Designing a minibinder against a viral peptidase domain

The target is the Peptidase C23 domain of the RNA replication polyprotein from Citrus leaf blotch virus.

Target sequence: YKNTCLINAFSKAMKRSKQAIIAKLKTVNSPFWSRYLSEGNGGSIEDCQSACEALDVTVDLNVNGKCVVLGKGALRISMALRNNHFSVIN

Starting binder sequence: MDEAAIERIAREVADDPEDRQAVIERVKEYIRQGGSREGFAEVKQFIMRTARRNGRNLSDDEATVIGYQLIQAILA

Co-folded model of the target and the binder:
């Protein structure tokens, strides 16, 4: 797979395998996420929002010092986006 | 609705009060239309155009953050 930093961040934060995360995303929207994984680019903030909706999680995302809340799920995760790279905040 | 947050966020886009209100209304319309991913791209472009009218060049990420912050503040 290409373009995996967003998936890696969710895998780490949710303590679930990348395969389980990918399977859930594809259950919700297989064409979109299949294309996303094949393209090899980093994800956008909109991609993170789409993932939050599919995974039923909430992300507190720090984008260059500004915080935005994505999704409406019960599980709440903190992440950062810098230079088109997603990472987990502890 | 968190009106204080809405005004604070809209001031990052525009000094002109009419432009701030137009941005707020555009986001409200987007929410009423169901809030699709494709519709959000149009909201982002509207924010960026409005900012340029007010002498500001928002990056794509900055406009996206503003858009989601406005949605959150309106729905609060």
């Amino acid at each position: 797979y290409k373009n995996t930093c967003l998936i890696n961040a969710f895998s780490k934060a949710m303590k679930r395998s990348k395969q389980a995360i990918i399977a859930k995303l594809k259950t919700v929207n297989s064409p979109f996420w299949s294309r996303y994984l094949s393209e090899g680019n980093g994800g956008s903030i909109e991609d993170c929002q789409s993932a939050c909706e599919a995974l039923d999680v909430t992300v507190d995302l720090n984008v260059n010092g500004k915080c935005v809340v994505l999704g409406k799920g019960a599980l709440r995760i903190s992440m950062a986006l810098r230079n088109n790279h997603f990472s987990v905040i502890n | 609705m968190d009106e204080a947050a809405i005004e604070r966020i809209a001031r990052e886009v525009a000094d002109d009060p009419e432009d701030r209100q137009a941005v707020i209304e555009r986001v409200k319309e987007y929410i009423r239309q169901g809030g699709s991913r494709e519709g959000f791209a149009e909201v982002k472009q509207f924010i960026m155009r409005t900012a340029r009218r007010n002498g500001r060049n928002l990056s794509d990420d900055e406009a996206t953050v503003i858009g989601y912050q406005l949605i959150q503040a309106i729905l609060a």

All structures and outcomes here come from comparing computer predictions, not from measurement.

1. What happens if the starting binder, our current lead, has glutamate 12 changed to tyrosine, phenylalanine 40 to lysine and threonine 64 to phenylalanine? Computed binding goes down sharply. In the lead, Glu12 on helix 1 forms a salt bridge with target Lys66, Phe40 on helix 3 rests against target Glu46, and Thr64 on helix 4 touches target Ile45. The variant cannot be placed reliably on the target, so its contacts are unknown and no single mutation can be blamed.

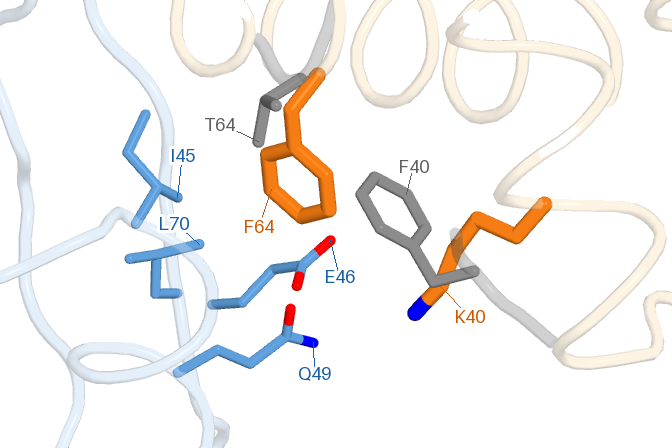
Threonine 64 to phenylalanine and phenylalanine 40 to lysine, with old side chains in gray, new ones in orange, and target Ile45, Glu46, Gln49 and Leu70 in blue. Each close-up shows one of several predicted models, with close polar atoms joined by dashes; a bond that most other predictions lack is treated as absent in the text.

2. How does the lead respond to phenylalanine 40 to arginine, aspartate 61 to tryptophan and threonine 64 to phenylalanine? The set is predicted to be very damaging. Binder Asp61 and Thr64 sit about a turn apart on helix 4, both against target Ile45. Two large rings may overcrowd that spot, though the modelled complex is too uncertain to show it.

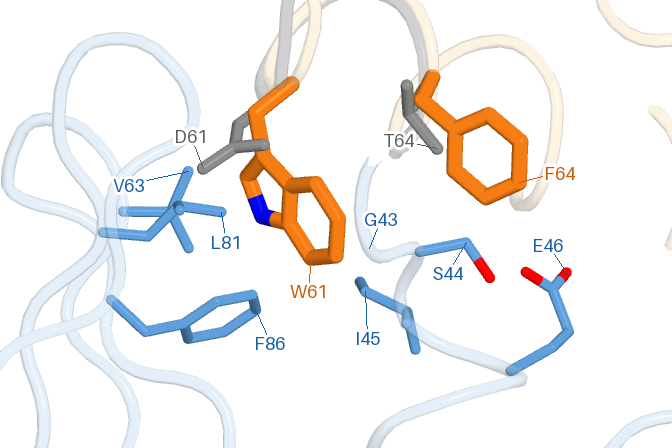
Aspartate 61 to tryptophan and threonine 64 to phenylalanine near target Ile45, Glu46 and Val63, with the old binder overlaid on the new pose.

3. What about threonine 64 to arginine with tyrosine 68 to glutamine? Predicted binding is greatly reduced, and no dependable arrangement emerges. In the lead, Tyr68 on helix 4 lies across target Ile45, Gln49, Val68 and Leu70, a mostly hydrophobic patch. Glutamine probably covers it less well than a ring does, while arginine brings a long, charged chain to the position facing target Ile45.

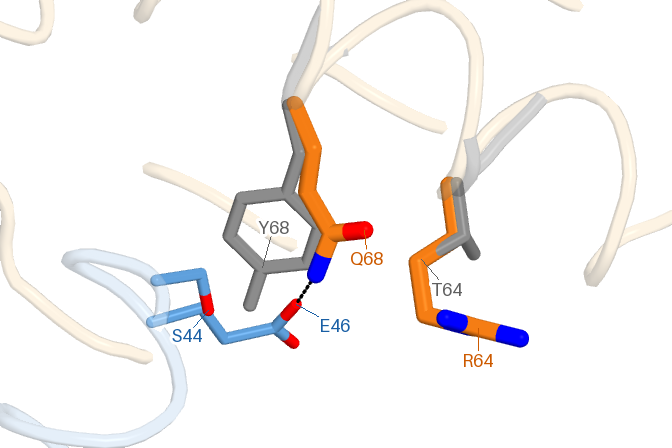
Tyrosine 68 to glutamine and threonine 64 to arginine near target Ser44 and Glu46, with the old binder overlaid on the new pose.

4. Does changing arginine 37 to tryptophan and glutamine 69 to valine help or hurt? It is expected to hurt badly. Arg37, on binder helix 3, lies against target Phe32, Glu46 and Asp47, forms a salt bridge with Asp47, and hydrogen bonds to Ser50 and the Glu46 backbone. Tryptophan merely leans on target Glu46 and Ser50, with no charge to offer this acidic patch. On helix 4, valine trades glutamine's hydrogen bond to the target's Cys67 backbone for contact with its Val68. The lost polar interactions plausibly explain the drop.

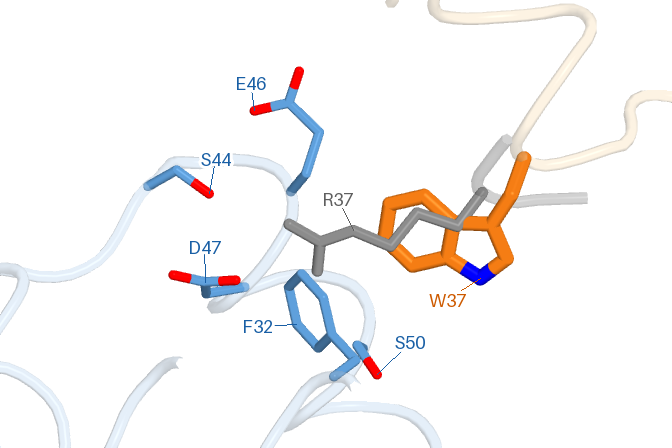
Arginine 37 to tryptophan among target Phe32, Glu46, Asp47 and Ser50.

5. What follows from a charge reversal on helix 2, glutamate 18 to arginine? Predicted binding is essentially unchanged, and the lead stays as it is. Neither side chain makes lasting contact with the target. Elsewhere, binder Thr64 gains a hydrogen bond to target Glu46 while binder Gln69 loses its bond to target Cys67, shifts that may offset each other.

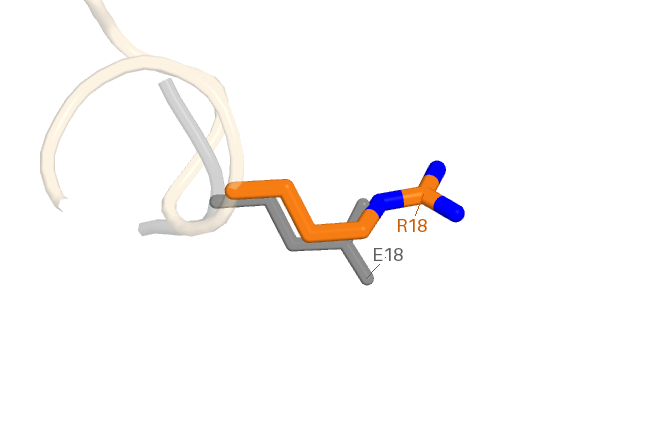
Glutamate 18 to arginine, with no target residue near enough to draw.

6. And a reversal on helix 3, lysine 44 to aspartate? Computed binding goes down. Binder Lys44 forms a salt bridge with target Glu46, whereas the shorter, negative aspartate finds no steady partner. Binder Arg37 picks up a bridge to Glu46 but gives up its hydrogen bonds, and binder Phe40 loses touch with Glu46. Since the mutation is made alone, it suggests that position 44 is best kept positive.

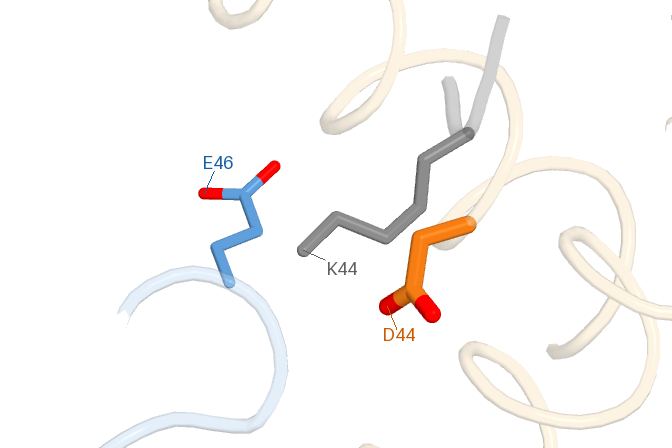
Lysine 44 to aspartate beside target Glu46.

7. How do glutamate 12 to aspartate, lysine 44 to arginine and aspartate 61 to leucine fare together? They are predicted to be tolerated, with no real gain, and are not kept. The shorter Asp12 hardly reaches target Lys66, Arg44 preserves the salt bridge to target Glu46, and Leu61 touches target Val63 as well as Ile45. Either the bridge to Lys66 matters little or the added hydrophobic contact makes up for it.

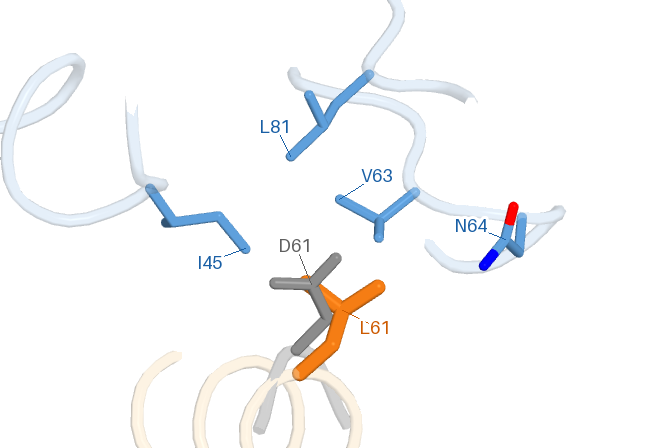
Aspartate 61 to leucine with target Ile45, Val63, Asn64 and Leu81.

8. What does glutamine 72 to tryptophan do on its own? Predicted binding is much reduced. Gln72, late in binder helix 4, touches target Val69, and tryptophan keeps that contact while also reaching target Lys72. Farther off, binder Arg37 exchanges its hydrogen bond to the target's Glu46 backbone for one to Ser44. The contacts do not clearly explain so large a loss, but the bulky ring may nudge the binder out of its preferred fit.

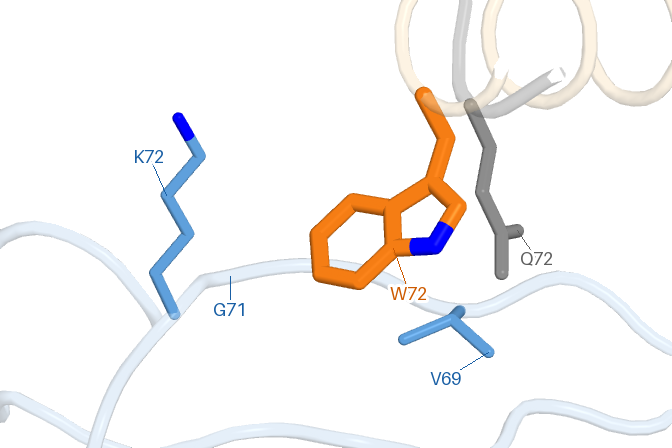
Glutamine 72 to tryptophan beside target Val69, Gly71 and Lys72.

9. Which way does threonine 64 to alanine move the prediction? Computed binding goes up, and this variant becomes the current lead. Alanine still touches target Ile45, and binder Lys44 now lies against target Glu46 in addition to pairing with its charge. A smaller side chain may let the surfaces settle closer, and alanine also suits a helix better than branched threonine does.

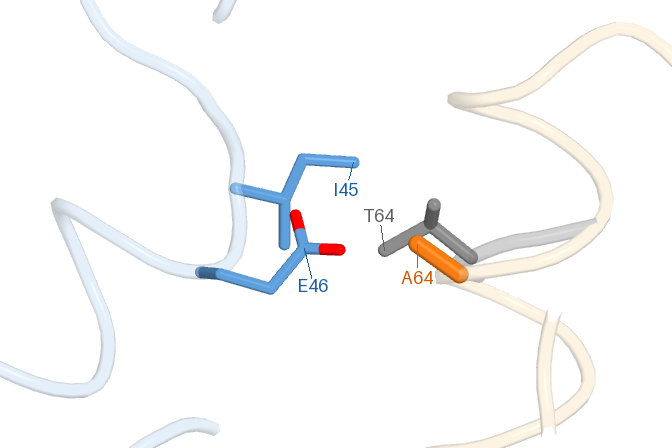
Threonine 64 to alanine next to target Ile45 and Glu46.

10. With Ala64 in place, what comes of glutamate 12 to tryptophan and valine 65 to tryptophan? The pair is expected to hurt severely. In the lead, Glu12 pairs with target Lys66, and Val65 on helix 4 meets target Val63. The variant has no trustworthy position on the target, so crowding by a ring in place of compact valine is only a guess.

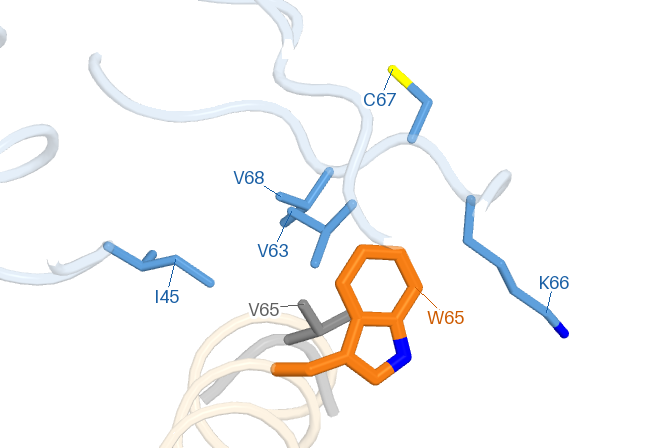
Valine 65 to tryptophan with target Ile45, Val63, Lys66 and Val68.

11. What if the mutations are arginine 37 to aspartate, alanine 64 to tyrosine and glutamine 69 to tryptophan? Computed binding goes far down, and the binder's placement becomes uncertain. An acid replaces the partner of target Asp47, a ring replaces the methyl group facing target Ile45, and the amide that bonds to the target's Cys67 backbone is gone. Any of these could contribute.

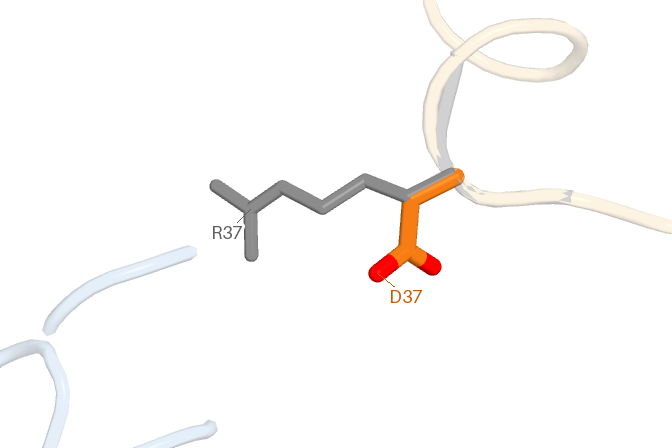
Arginine 37 to aspartate, with the old binder overlaid on the new pose and no target residue near enough to draw.

12. How does phenylalanine 40 to histidine combine with glutamine 72 to tryptophan? The combination is predicted to be highly damaging. His40 stays against target Glu46 and adds a hydrogen bond to it, while Trp72 keeps the lead's hydrogen bond to the target's Val69 backbone and touches its Val69 and Lys72. However, binder Arg37 loses its bond to target Ser50, and binder Tyr68 leaves target Val68. Round 8 makes tryptophan the likelier cause, and both rounds show that new contacts need not mean a better fit.

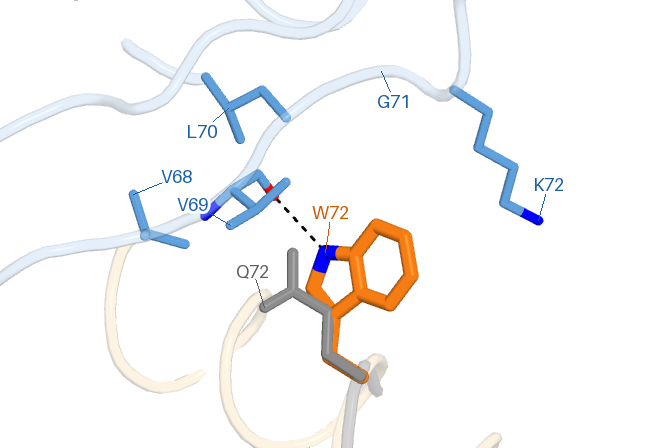
Glutamine 72 to tryptophan along the target stretch from Val68 to Lys72.

13. What is the effect of arginine 37 to histidine, alanine 64 to valine and leucine 75 to aspartate? Predicted binding is reduced. His37 touches only target Glu46, without arginine's salt bridge or hydrogen bonds. Val64 meets target Ile45 and Glu46, and position 75 on helix 4 has no lasting target contact either way. Histidine, shorter and mostly neutral, is a plausible cause, and a new bridge from binder Glu62 to target Lys66 does not rescue the design.

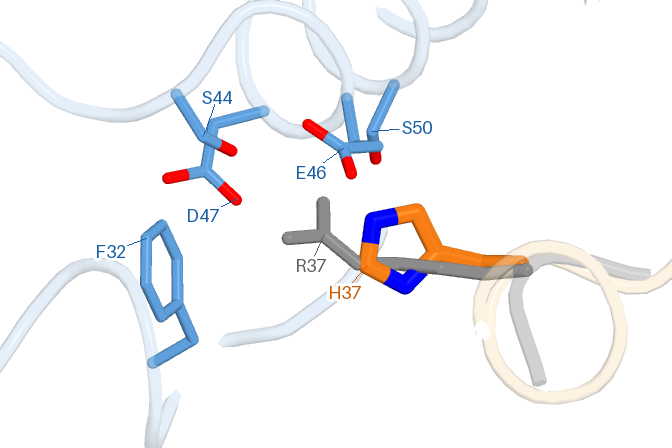
Arginine 37 to histidine among target Phe32, Glu46, Asp47 and Ser50.

14. Where do glycine 35 to glutamate, phenylalanine 40 to methionine and glutamine 72 to asparagine take the design? They are predicted to be advantageous, and all three join the current lead. Flexible Met40 keeps the contact with target Glu46, which binder Tyr68 now also reaches while losing target Val68. The shorter Asn72 retains the hydrogen bond to the target's Val69 backbone. Glu35, in a binder loop, sits near the like charge of target Glu53, so the gain may come from a neater fit at 40 or 72, though nothing isolates either.

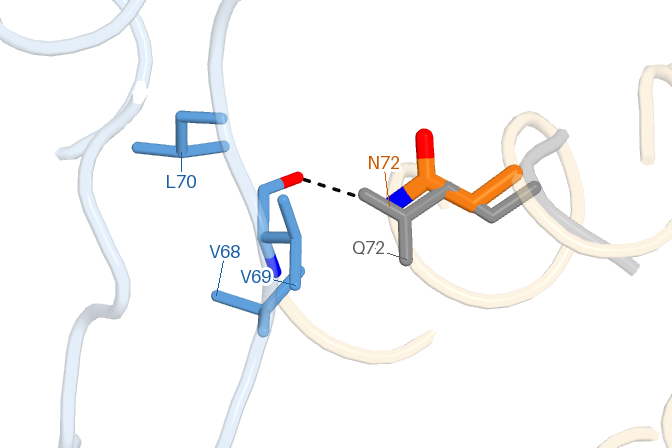
Glutamine 72 to asparagine beside target Val68, Val69 and Leu70.

15. What results from alanine 14 to serine together with glutamate 18 to arginine? Predicted binding is improved, and both mutations are carried forward. Neither loop position 14 nor helix position 18 holds a target contact before or after. Yet binder Val65, Tyr68 and Asn72 gain contacts with target Lys66, Val68 and Val69, respectively, and binder Glu35 is no longer close to target Glu53. The effect seems indirect and its source is unclear, since Arg18 alone makes little difference in round 5.

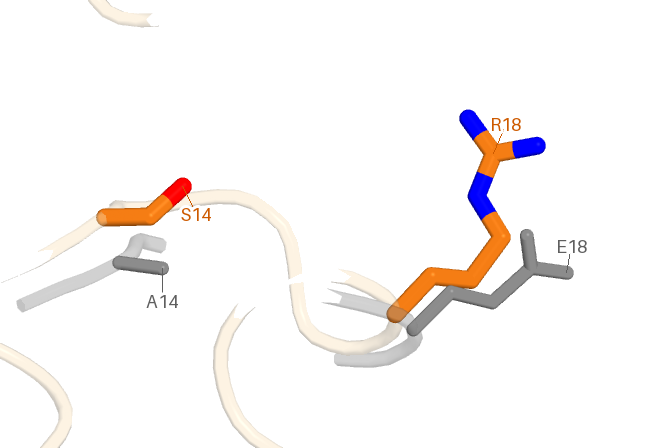
Alanine 14 to serine and glutamate 18 to arginine, with no target residue near enough to draw.

16. How does this lead take arginine 37 to tyrosine, methionine 40 to lysine and valine 65 to phenylalanine? Computed binding goes down steeply, with no reliable complex to inspect. Tyrosine cannot reproduce the salt bridge to target Asp47, and phenylalanine may be too large for valine's place among target Val63, Lys66 and Val68. Lysine might look a good match for target Glu46, but a positive residue at binder position 40 also accompanies the losses in rounds 1 and 2, always alongside other mutations.

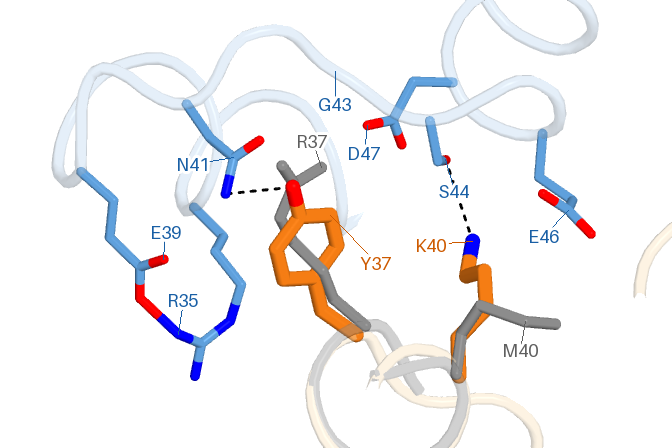
Arginine 37 to tyrosine and methionine 40 to lysine near target Ser44, Glu46 and Asp47, with the old binder overlaid on the new pose.

17. What about glutamate 12 to threonine, serine 14 to alanine and glutamate 25 to aspartate? Predicted binding is about unchanged, so the lead is retained. Thr12 gives up the salt bridge to target Lys66, while position 14 and position 25, on helix 2, have no steady target partners. Binder Arg37 loses its hydrogen bonds to target Glu46 and Ser50 but keeps its bridge to Asp47. This hints that Arg37's charge pairing matters more than those bonds, and that neither Glu12 nor Ser14 is essential to the binder.

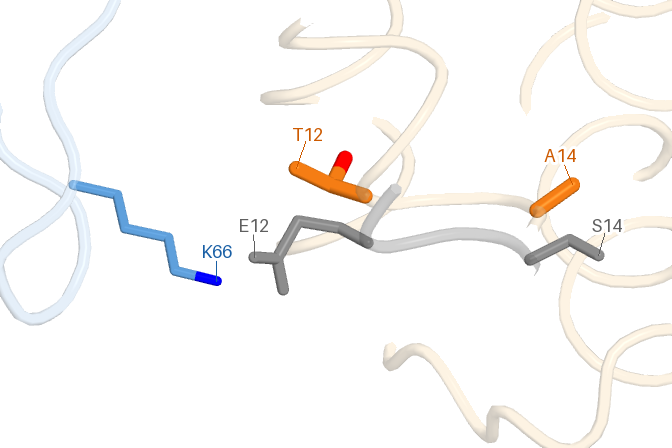
Glutamate 12 to threonine and serine 14 to alanine, shown with target Lys66.

18. What do three conservative mutations do: lysine 44 to arginine, valine 65 to isoleucine and tyrosine 68 to phenylalanine? They are expected to hurt greatly and are not kept. Arg44 maintains the bridge to target Glu46, as in round 7, which points suspicion at the other two. Ile65 keeps target Val63 but shifts from target Lys66 and Val68 to Ile45, and Phe68, lacking the hydroxyl, also loses target Val68. Binder Glu12 and Arg37 lose their links to target Lys66 and Ser50, respectively. This face of helix 4 appears sensitive to small changes in shape.

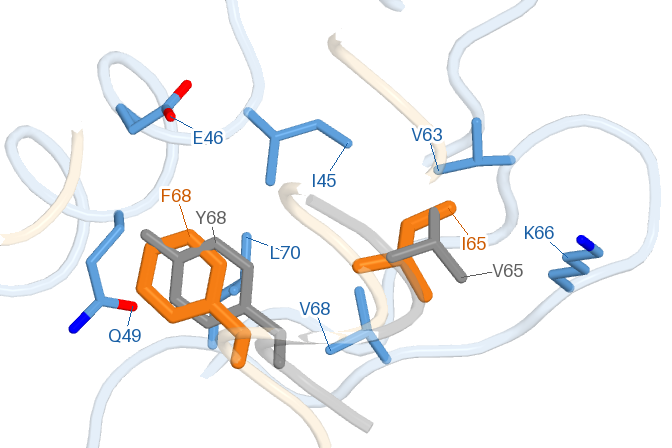
Tyrosine 68 to phenylalanine and valine 65 to isoleucine with target Ile45, Val63, Lys66, Val68 and Leu70.

The best design overall is the lead from round 15, which has a confidently modelled interface and far better predicted binding than the start. It carries alanine 14 to serine, glutamate 18 to arginine, glycine 35 to glutamate, phenylalanine 40 to methionine, threonine 64 to alanine and glutamine 72 to asparagine.

Final binder sequence: MDEAAIERIAREVSDDPRDRQAVIERVKEYIRQGESREGMAEVKQFIMRTARRNGRNLSDDEAAVIGYQLINAILA

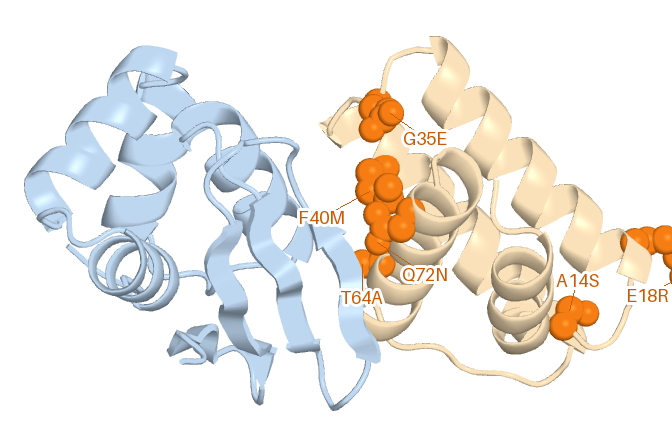
The whole final complex, with the target in pale blue, the binder in pale orange and the side chains that differ from the start as orange spheres.

What, then, does this target want from a binder? At its acidic Glu46 and Asp47, the predictions favor long, positive side chains from binder helix 3: arginine at 37, and lysine or possibly arginine at 44. Between them, position 40 does best with methionine or phenylalanine lying against target Glu46.

Along binder helix 4, they favor a close fit. That means a small alanine at 64 against target Ile45, a compact valine at 65 against target Val63, Lys66 and Val68, and tyrosine at 68 spanning target Ile45, Gln49, Val68 and Leu70. The amides of binder Gln69 and Asn72 suit the backbone of the target strand at Cys67 and Val69. Binder positions 12 and 61 appear more forgiving.

The clearest things to avoid, each tested alone, are aspartate at binder position 44 and tryptophan at 72. On the weaker evidence of combined mutations, the predictions also disfavor replacing the binder's Arg37 or Tyr68, placing a positive charge at 40, and adding bulk at 64 or 65.